# Tuning a nanobody against a Desulfobotulus nickel transport protein

The starting design is a 115-residue nanobody that sits against the beta strands of a nickel transport protein from Desulfobotulus, mostly through CDR2. The structures here are computer models, so read every effect on binding as a prediction rather than a measurement.

Target sequence: MKFRKLLTVPLAIGFMSLPLTAMAHTPLFSCFDNADGTIYCEGGFSDGSTAAGVPVIVKNGKGEEIQRLVLSRTSDIEFEKPKGNYSVLFDGGEGHRIEIPGSQIFE

Starting nanobody: EVQLVESGGGLVQAGESLRLSCAASGSIFGISQVGWYRQPPGKQREGVAAISVWGRIHYAESVKGRFAISKANAKNTVYLQMNSLRPEDTAVYYCKVQLGATEYWGQGTQVTVSS

Backbone model:
């Protein structure tokens, strides 16, 4: 008597095609500390589309928005490093958000 | 789902080298940021080295010139070569992969450097 319903996953039709879904619109976002008092971030999407104009929100340690920016035409931005704890949110819309804590942003 | 398996930690004497590896269960390193973080005893986790999705490499100041991060996309593996180790490099080392909105962390591997 096995009660494990294994199985039954009907959408296993495929074989797993490697990253054809990498052509999906997956957000990409990275931030680095320039060590001159500024933070540099760049964004993009896995299908090669631009992230220009995507909002970038800087939050303090309480999660409150302290600065609101948008990525430039080259899909990057620089801003003054916040004092204290902070995070940086790439807001590409529902399902396309990446939030990076300031503690993970280094040179 | 991506699983990360770290290896290469251990106990060494100051001045020696170690190489950490982090193997991923899928072909994801071409579209992800990958990096190494460490948590020293009694301290917060801190960044060590990272490769952005665009190939830029960054190091914490305390490890520049001694550590080298690399990845082999065909092997789904990221490495951290750690040279000239010091007692203050003692920590649990974690690899991290940021794939889209999702981040994955390894379980950590202990590196202990005795004087």
């Amino acid at each position: 008597m096995k009660f494990r319903k294994l199985l039954t996953v009907p959408l296993a039709i495929g074989f797993m095609s490697l990253p054809l879904t990498a052509m999906a619109h997956t957000p990409l976002f990275s931030c680095f500390d320039n060590a001159d008092g500024t933070i540099y971030c760049e964004g993009g999407f896995s299908d090669g589309s631009t992230a220009a104009g995507v909002p970038v929100i800087v939050k303090n340690g309480k999660g409150e928005e302290i600065q609101r920016l948008v990525l430039s035409r080259t899909s990057d931005i620089e801003f003054e490093k916040p004092k204290g704890n902070y995070s940086v949110l790439f807001d590409g819309g529902e399902g396309h958000r990446i939030e990076i804590p300031g503690s993970q942003i280094f040179e | 789902e991506v699983q990360l398996v770290e290896s290469g930690g251990g106990l060494v004497q100051a001045g020696e080298s170690l190489r950490l590896s982090c193997a991923a269960s899928g072909s994801i390193f071409g579209i992800s940021q990958v990096g190494w973080y460490r948590q020293p005893p009694g301290k917060q986790r801190e960044g060590v080295a990272a490769i952005s999705v665009w190939g830029r490499i960054h190091y914490a100041e305390s490890v520049k010139g001694r550590f080298a991060i690399s990845k082999a996309n065909a092997k789904n593996t990221v490495y951290l070569q750690m040279n000239s180790l010091r007692p203050e490099d003692t920590a649990v080392y974690y690899c991290k992969v940021q794939l889209g909105a999702t981040e994955y962390w390894g379980q950590g591997t202990q590196v202990t450097v005795s004087s």

Numbering runs sequentially along each chain, with no antibody scheme applied. The binder's Trp54 lies against target Leu28, Glu42 and Gly43, and its Arg56 forms a salt bridge with Glu42. Binder Ala50, Ser52 and His58 between them cover two target aromatics, Phe32 and Phe106. From CDR1, Gln33 hydrogen bonds to target Ser30, and from CDR3, Lys96 does the same to target Gln104.

## The CDR2 salt bridge and the edge of CDR1

Changing binder Arg56 to Ala is likely a wash. The salt bridge to target Glu42 disappears, and alanine finds no lasting contact in its place. The contacts don't explain why this costs so little, and the working design keeps arginine.

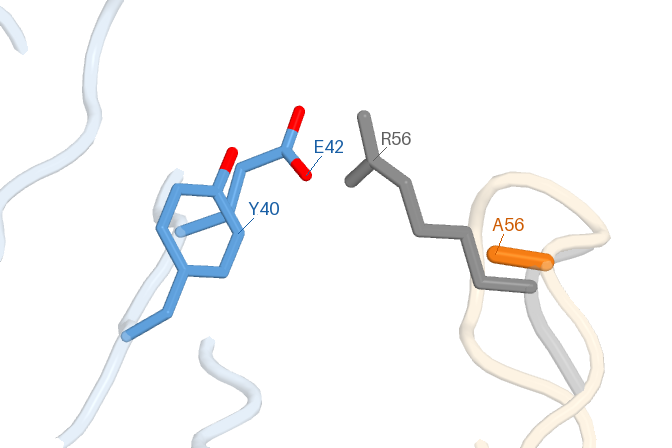
Arg56 to Ala beside target Tyr40 and Glu42, with the old side chain gray, the new one orange and target residues blue. In every panel, a dashed line is a polar contact in that particular model; the discussion ignores those that don't recur across predictions.

For binder Arg56 to Phe, predicted binding is lower. Phenylalanine cannot pair with the charge on target Glu42, and the model finds no reliable placement for this variant. Since alanine is tolerated, the bulky ring may be more at fault than the missing charge.

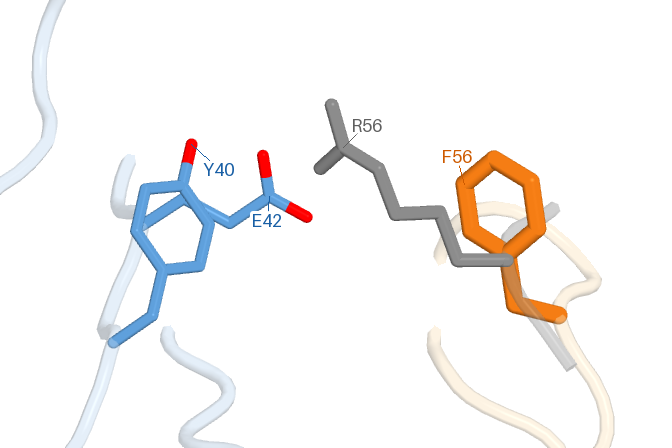
Arg56 to Phe, shown with target Tyr40 and Glu42.

Binder Ser27 to Thr is evaluated for binding, and the computed call is neutral. Neither side chain at this CDR1 position keeps in touch with the target, so the extra methyl has no obvious job. Serine stays.

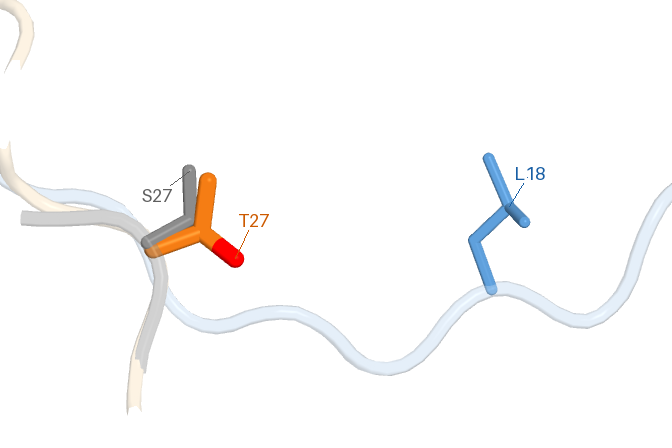
Ser27 to Thr, shown with target Leu18.

## CDR3 and the CDR2 face

Predicted binding after binder Gly100 to Leu is better than that of the working design, so this substitution is kept. Like glycine, the leucine only grazes target Thr26, Pro27 and Ile98, and the differences lie elsewhere. Binder Gln33 and Ala50 settle onto target Phe32, and binder Ser52 gains a hydrogen bond to target Glu42. Meanwhile, binder Tyr37 and Lys96 let go of target Gln104, and binder Val53 leaves target Leu28. Replacing a flexible glycine may restrain CDR3 and shift how the whole nanobody sits.

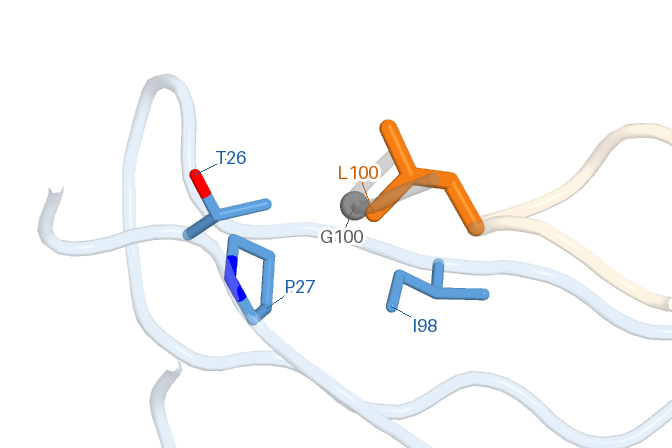
Gly100 to Leu near target Thr26, Pro27 and Ile98.

Against this new working design, binder Arg56 to Phe likely loses on binding by a wide margin. The arginine now rests against target Tyr40 and Glu42 and hydrogen bonds to Tyr40, in addition to its salt bridge. A phenyl ring can supply neither polar interaction, and the variant cannot be docked with confidence.

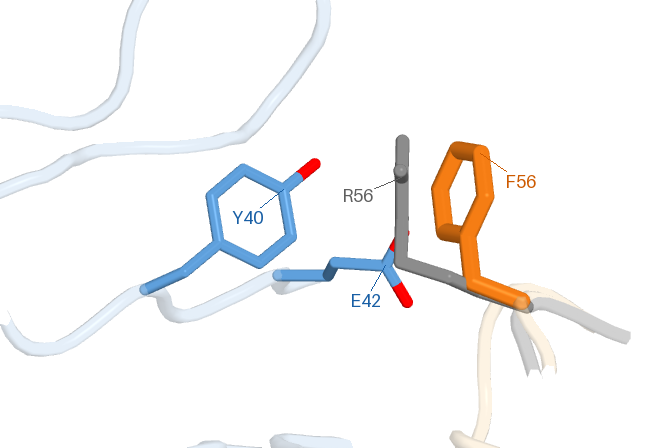
Arg56 to Phe near target Tyr40 and Glu42, with the variant overlaid on the earlier design's pose.

Binder Ala50 to Val is likely a major setback. Alanine's methyl fits against target Phe32 and Phe106, whereas the valine variant has no dependable bound structure. Aromatic neighbors often welcome more hydrophobic surface, but here there is probably no room for a branched side chain.

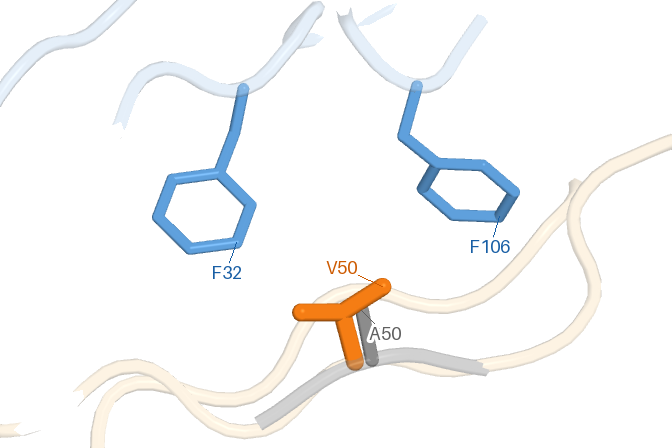
Ala50 to Val beside target Phe32 and Phe106.

For binder Arg56 to Ala, now alongside Leu100, predicted binding is far lower. Alanine is too short to replace the contacts with target Tyr40 and Glu42, and the binding mode becomes uncertain. The same substitution is neutral in the starting design, which suggests that a residue's value depends on how the rest of the binder positions it.

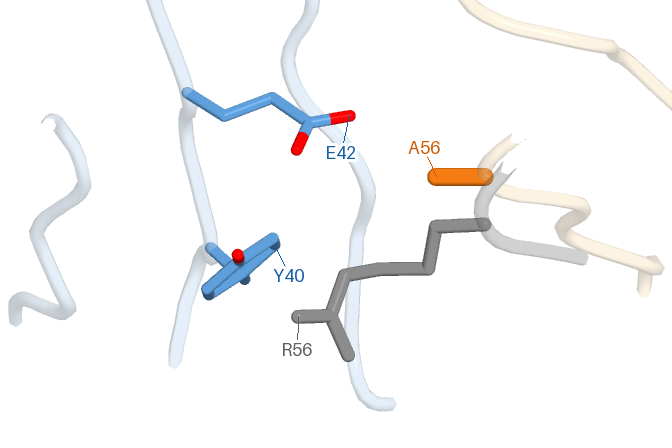
Arg56 to Ala, shown with target Tyr40 and Glu42.

When binder Arg56 to Gln is evaluated, the predicted effect is strongly unfavorable. Glutamine can hydrogen bond, but it is shorter and uncharged, and no convincing complex emerges. In this background, polarity alone seems insufficient for target Tyr40 and Glu42, and Arg56 stays.

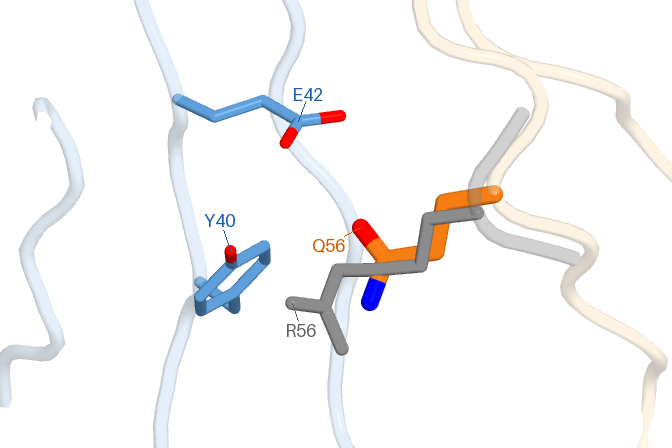
Arg56 to Gln next to target Tyr40 and Glu42.

Modeled binding after binder Ala101 to Ser is far better than that of the working design, and serine is carried forward. Alanine only brushes target Ile98, Glu99 and Gln104, while serine hydrogen bonds to the backbone of Glu99. Binder Leu100 now packs properly against target Ile98. Binder Val53 also returns to target Leu28 and adds a backbone hydrogen bond to target Ser30. The small hydroxyl plausibly pins CDR3 to the target strand, helping other contacts form.

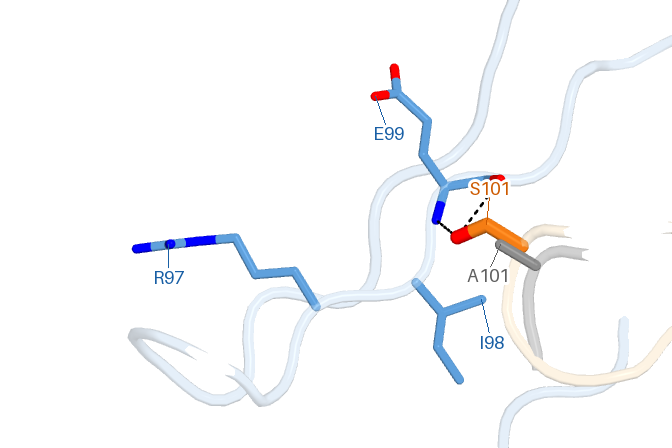
Ala101 to Ser alongside target Arg97, Ile98 and Glu99.

## Around target Phe32 and Gln104

Against the working design, binder His58 to Arg likely wins on binding, and it is adopted. Arginine preserves histidine's contacts with target Phe32 and Phe106 and adds a hydrogen bond to target Asn34. Binder Arg56 also comes to rest on Phe32. Arginine probably suits position 58 because its long side chain can lie across the rings while its polar tip reaches the adjoining loop.

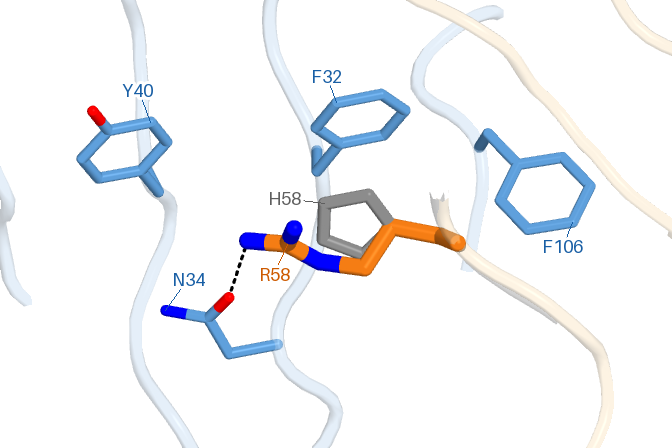
His58 to Arg among target Phe32, Asn34, Tyr40 and Phe106.

Binder Ser52 to Asn is likely a wash, so serine remains. Asparagine keeps the contact with target Phe32 and adds one with Ser30. However, binder Val53 loses its hold on target Leu28 and Ser30, and binder Trp54 slips off target Gly44. The gain and the losses appear to cancel.

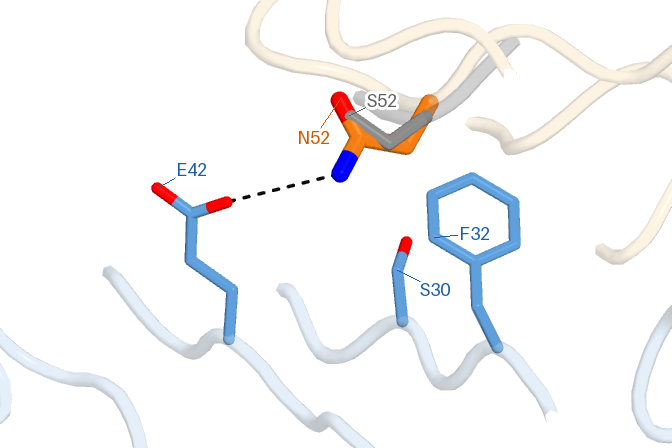
Ser52 to Asn near target Ser30, Phe32 and Glu42.

For binder Arg58 to Ser, computed binding is much lower. The model no longer settles on a placement, presumably because serine can neither cover target Phe32 and Phe106 nor reach Asn34.

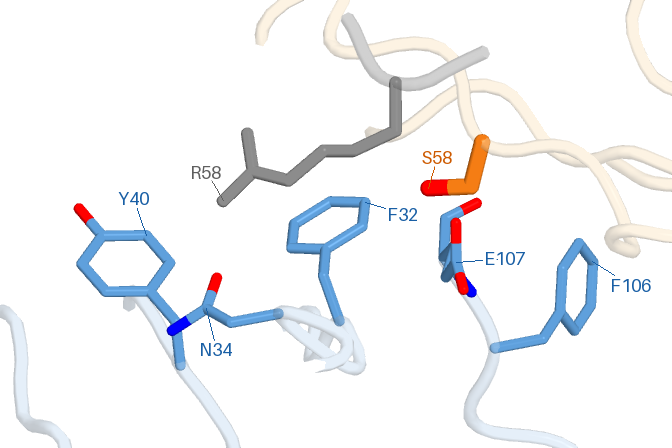
Arg58 to Ser, shown with target Phe32, Asn34, Tyr40, Phe106 and Glu107.

Binder Glu103 to Arg is evaluated for binding, and the computed call is very unfavorable. This CDR3 glutamate lies against target Gln104, while the arginine variant gives no trustworthy complex. The substitution both reverses the charge and lengthens the side chain, and either could be responsible.

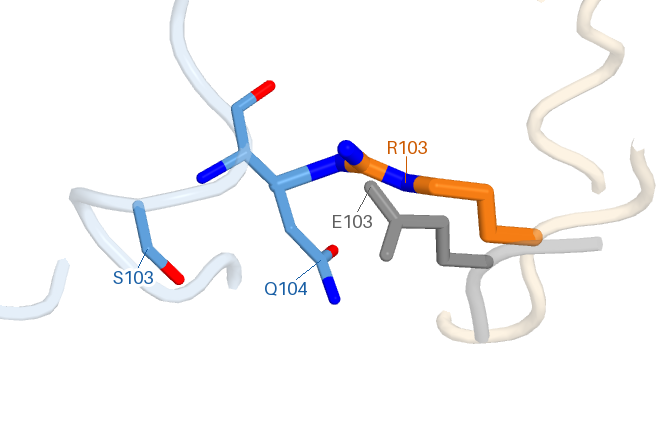
Binder Glu103 to Arg beside target Ser103 and Gln104.

## CDR1, CDR2 and the strand around target Ser30

Predicted binding after binder Ser27 to Ile is far worse than that of the working design. Neither residue makes a stable target contact, but binder Gln33 loses a hydrogen bond it has acquired to the backbone of target Cys31. Isoleucine may disturb the shape of CDR1. Threonine, also branched, is tolerated in the starting design, so size, hydrophobicity or the changed background could make the difference.

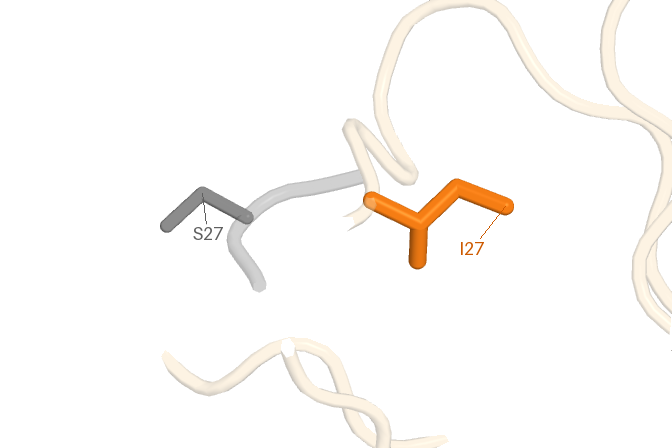
Ser27 to Ile, with the old binder overlaid on the new pose and no target residue close enough to draw.

Against the working design, binder Ser52 to Thr likely loses heavily on binding. Threonine stays on target Phe32 and gains both packing and a hydrogen bond with Glu42, while binder Trp105 meets target Phe106. In exchange, binder Gln33 loses its bond to the target Cys31 backbone, binder Ala50 leaves Phe106, and binder Val53 loses its backbone bond to target Ser30. Since asparagine is tolerated, branching close to the backbone may be what unsettles these neighbors.

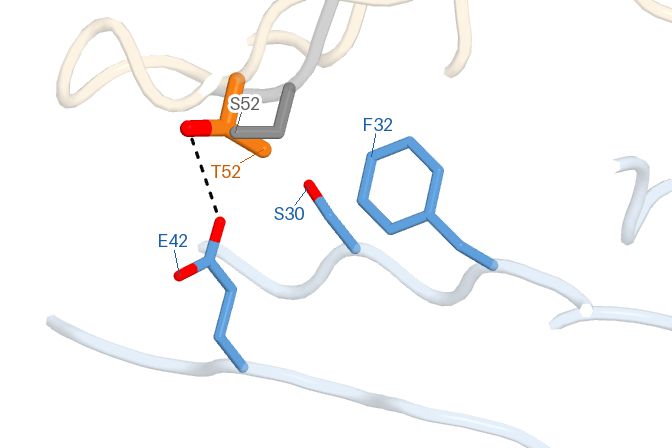
Ser52 to Thr near target Ser30, Phe32 and Glu42.

Binder Gln33 to Tyr is likely a large setback. Glutamine hydrogen bonds to target Ser30 and the Cys31 backbone while leaning on Phe32. With tyrosine, the bound arrangement is unresolved. Its rigid ring probably cannot reproduce the geometry of a slim amide that both donates and accepts hydrogen bonds.

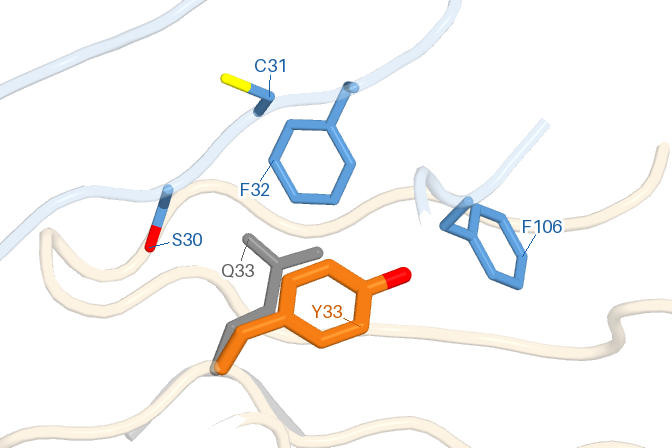
Gln33 to Tyr near target Ser30, Cys31, Phe32 and Phe106, with the variant overlaid on the earlier design's pose.

For binder Phe29 to Asp, predicted binding is higher, and aspartate joins the working design. Phenylalanine has no lasting target contact, and aspartate only skims target Ala24 and Thr26. The clearer gain is at binder Ser32, which now packs against target Leu28 and Phe29 and hydrogen bonds to the latter's backbone. Binder Ile31 leaves target Leu28, while binder Val53 and Gln98 lose hydrogen bonds to target Ser30 and Gln104, respectively. The benefit may come from CDR1 reseating along the strand.

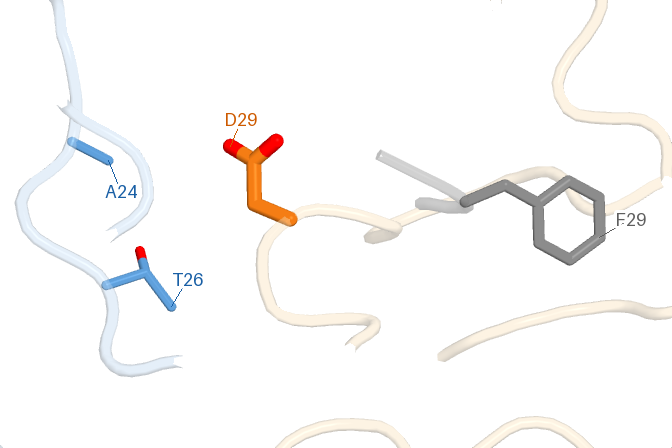
Binder Phe29 to Asp near target Ala24 and Thr26, with the old binder overlaid on the new pose.

When binder Asp29 to Glu is evaluated, the predicted effect is neutral. The charge is preserved and the faint contacts with target Ala24 and Thr26 fade, which suggests they contribute little. Aspartate is retained.

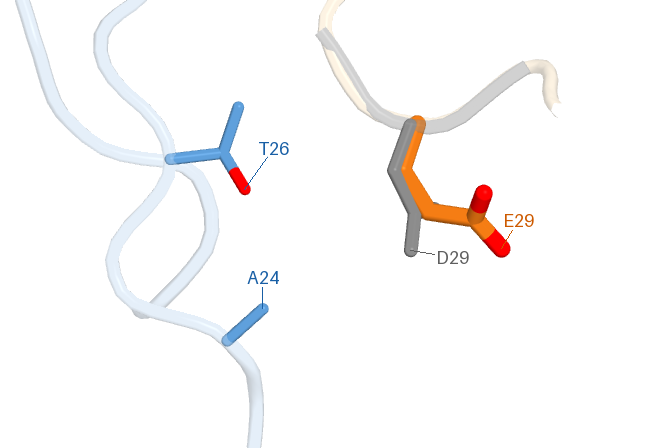
Asp29 to Glu, shown with target Ala24 and Thr26.

Expected binding after binder Tyr59 to Leu is on par with that of the working design. Tyrosine makes only glancing contact with target Phe106 and leucine has no steady partner, so little seems to be at stake. Tyrosine stays.

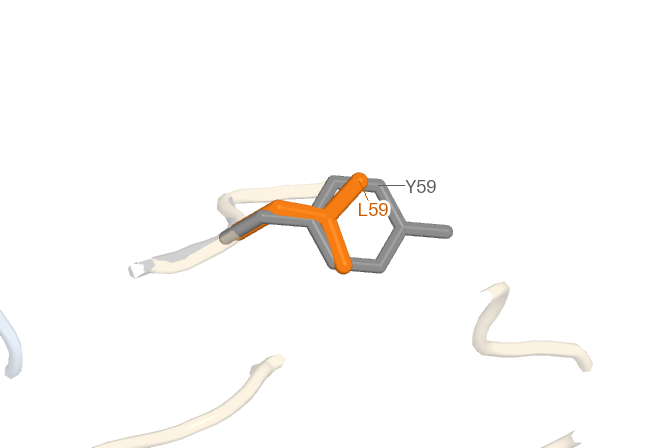
Tyr59 to Leu, with no target residue close enough to draw.

## What the target wants from a binder

The best design combines Gly100 to Leu, Ala101 to Ser, His58 to Arg and Phe29 to Asp. It is predicted to bind far better than the starting design, and its interface is modeled with confidence.

Final nanobody: EVQLVESGGGLVQAGESLRLSCAASGSIDGISQVGWYRQPPGKQREGVAAISVWGRIRYAESVKGRFAISKANAKNTVYLQMNSLRPEDTAVYYCKVQLLSTEYWGQGTQVTVSS

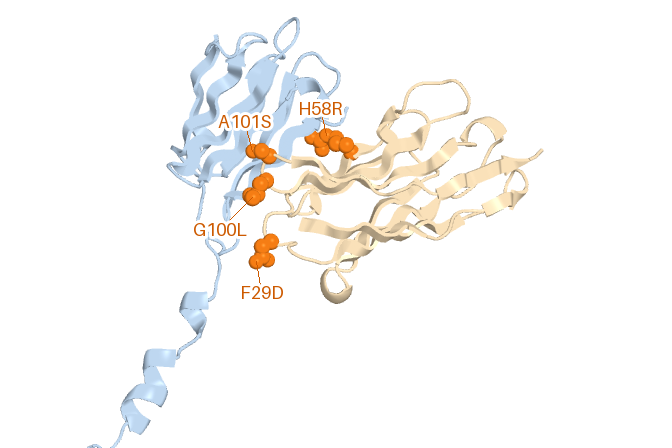
The final complex, with the target pale blue, the binder pale orange and side chains that differ from the start as orange spheres.

The predictions favor a binder that covers target Phe32 and Phe106 and surrounds them with well-placed polar contacts. In CDR2, that means a small Ala50, serine or asparagine at 52, and two long arginines: Arg56 for target Tyr40 and Glu42, and Arg58 for both rings and Asn34. Binder Trp54 covers target Leu28 and Glu42 through Gly44, though no variant tests it.

They also favor hydrogen bonds to the target's backbone, from binder Ser32 to target Phe29, Gln33 to Cys31, Lys96 to Gln104 and Ser101 to Glu99. A hydrophobic Leu100 against target Ile98 and an acidic residue at binder position 29 complete the arrangement.

On the binder, the models argue against beta-branched residues at 50 or 52, tyrosine at 33, isoleucine at 27, arginine at 103, and shortening Arg56 or Arg58 once their contacts are established.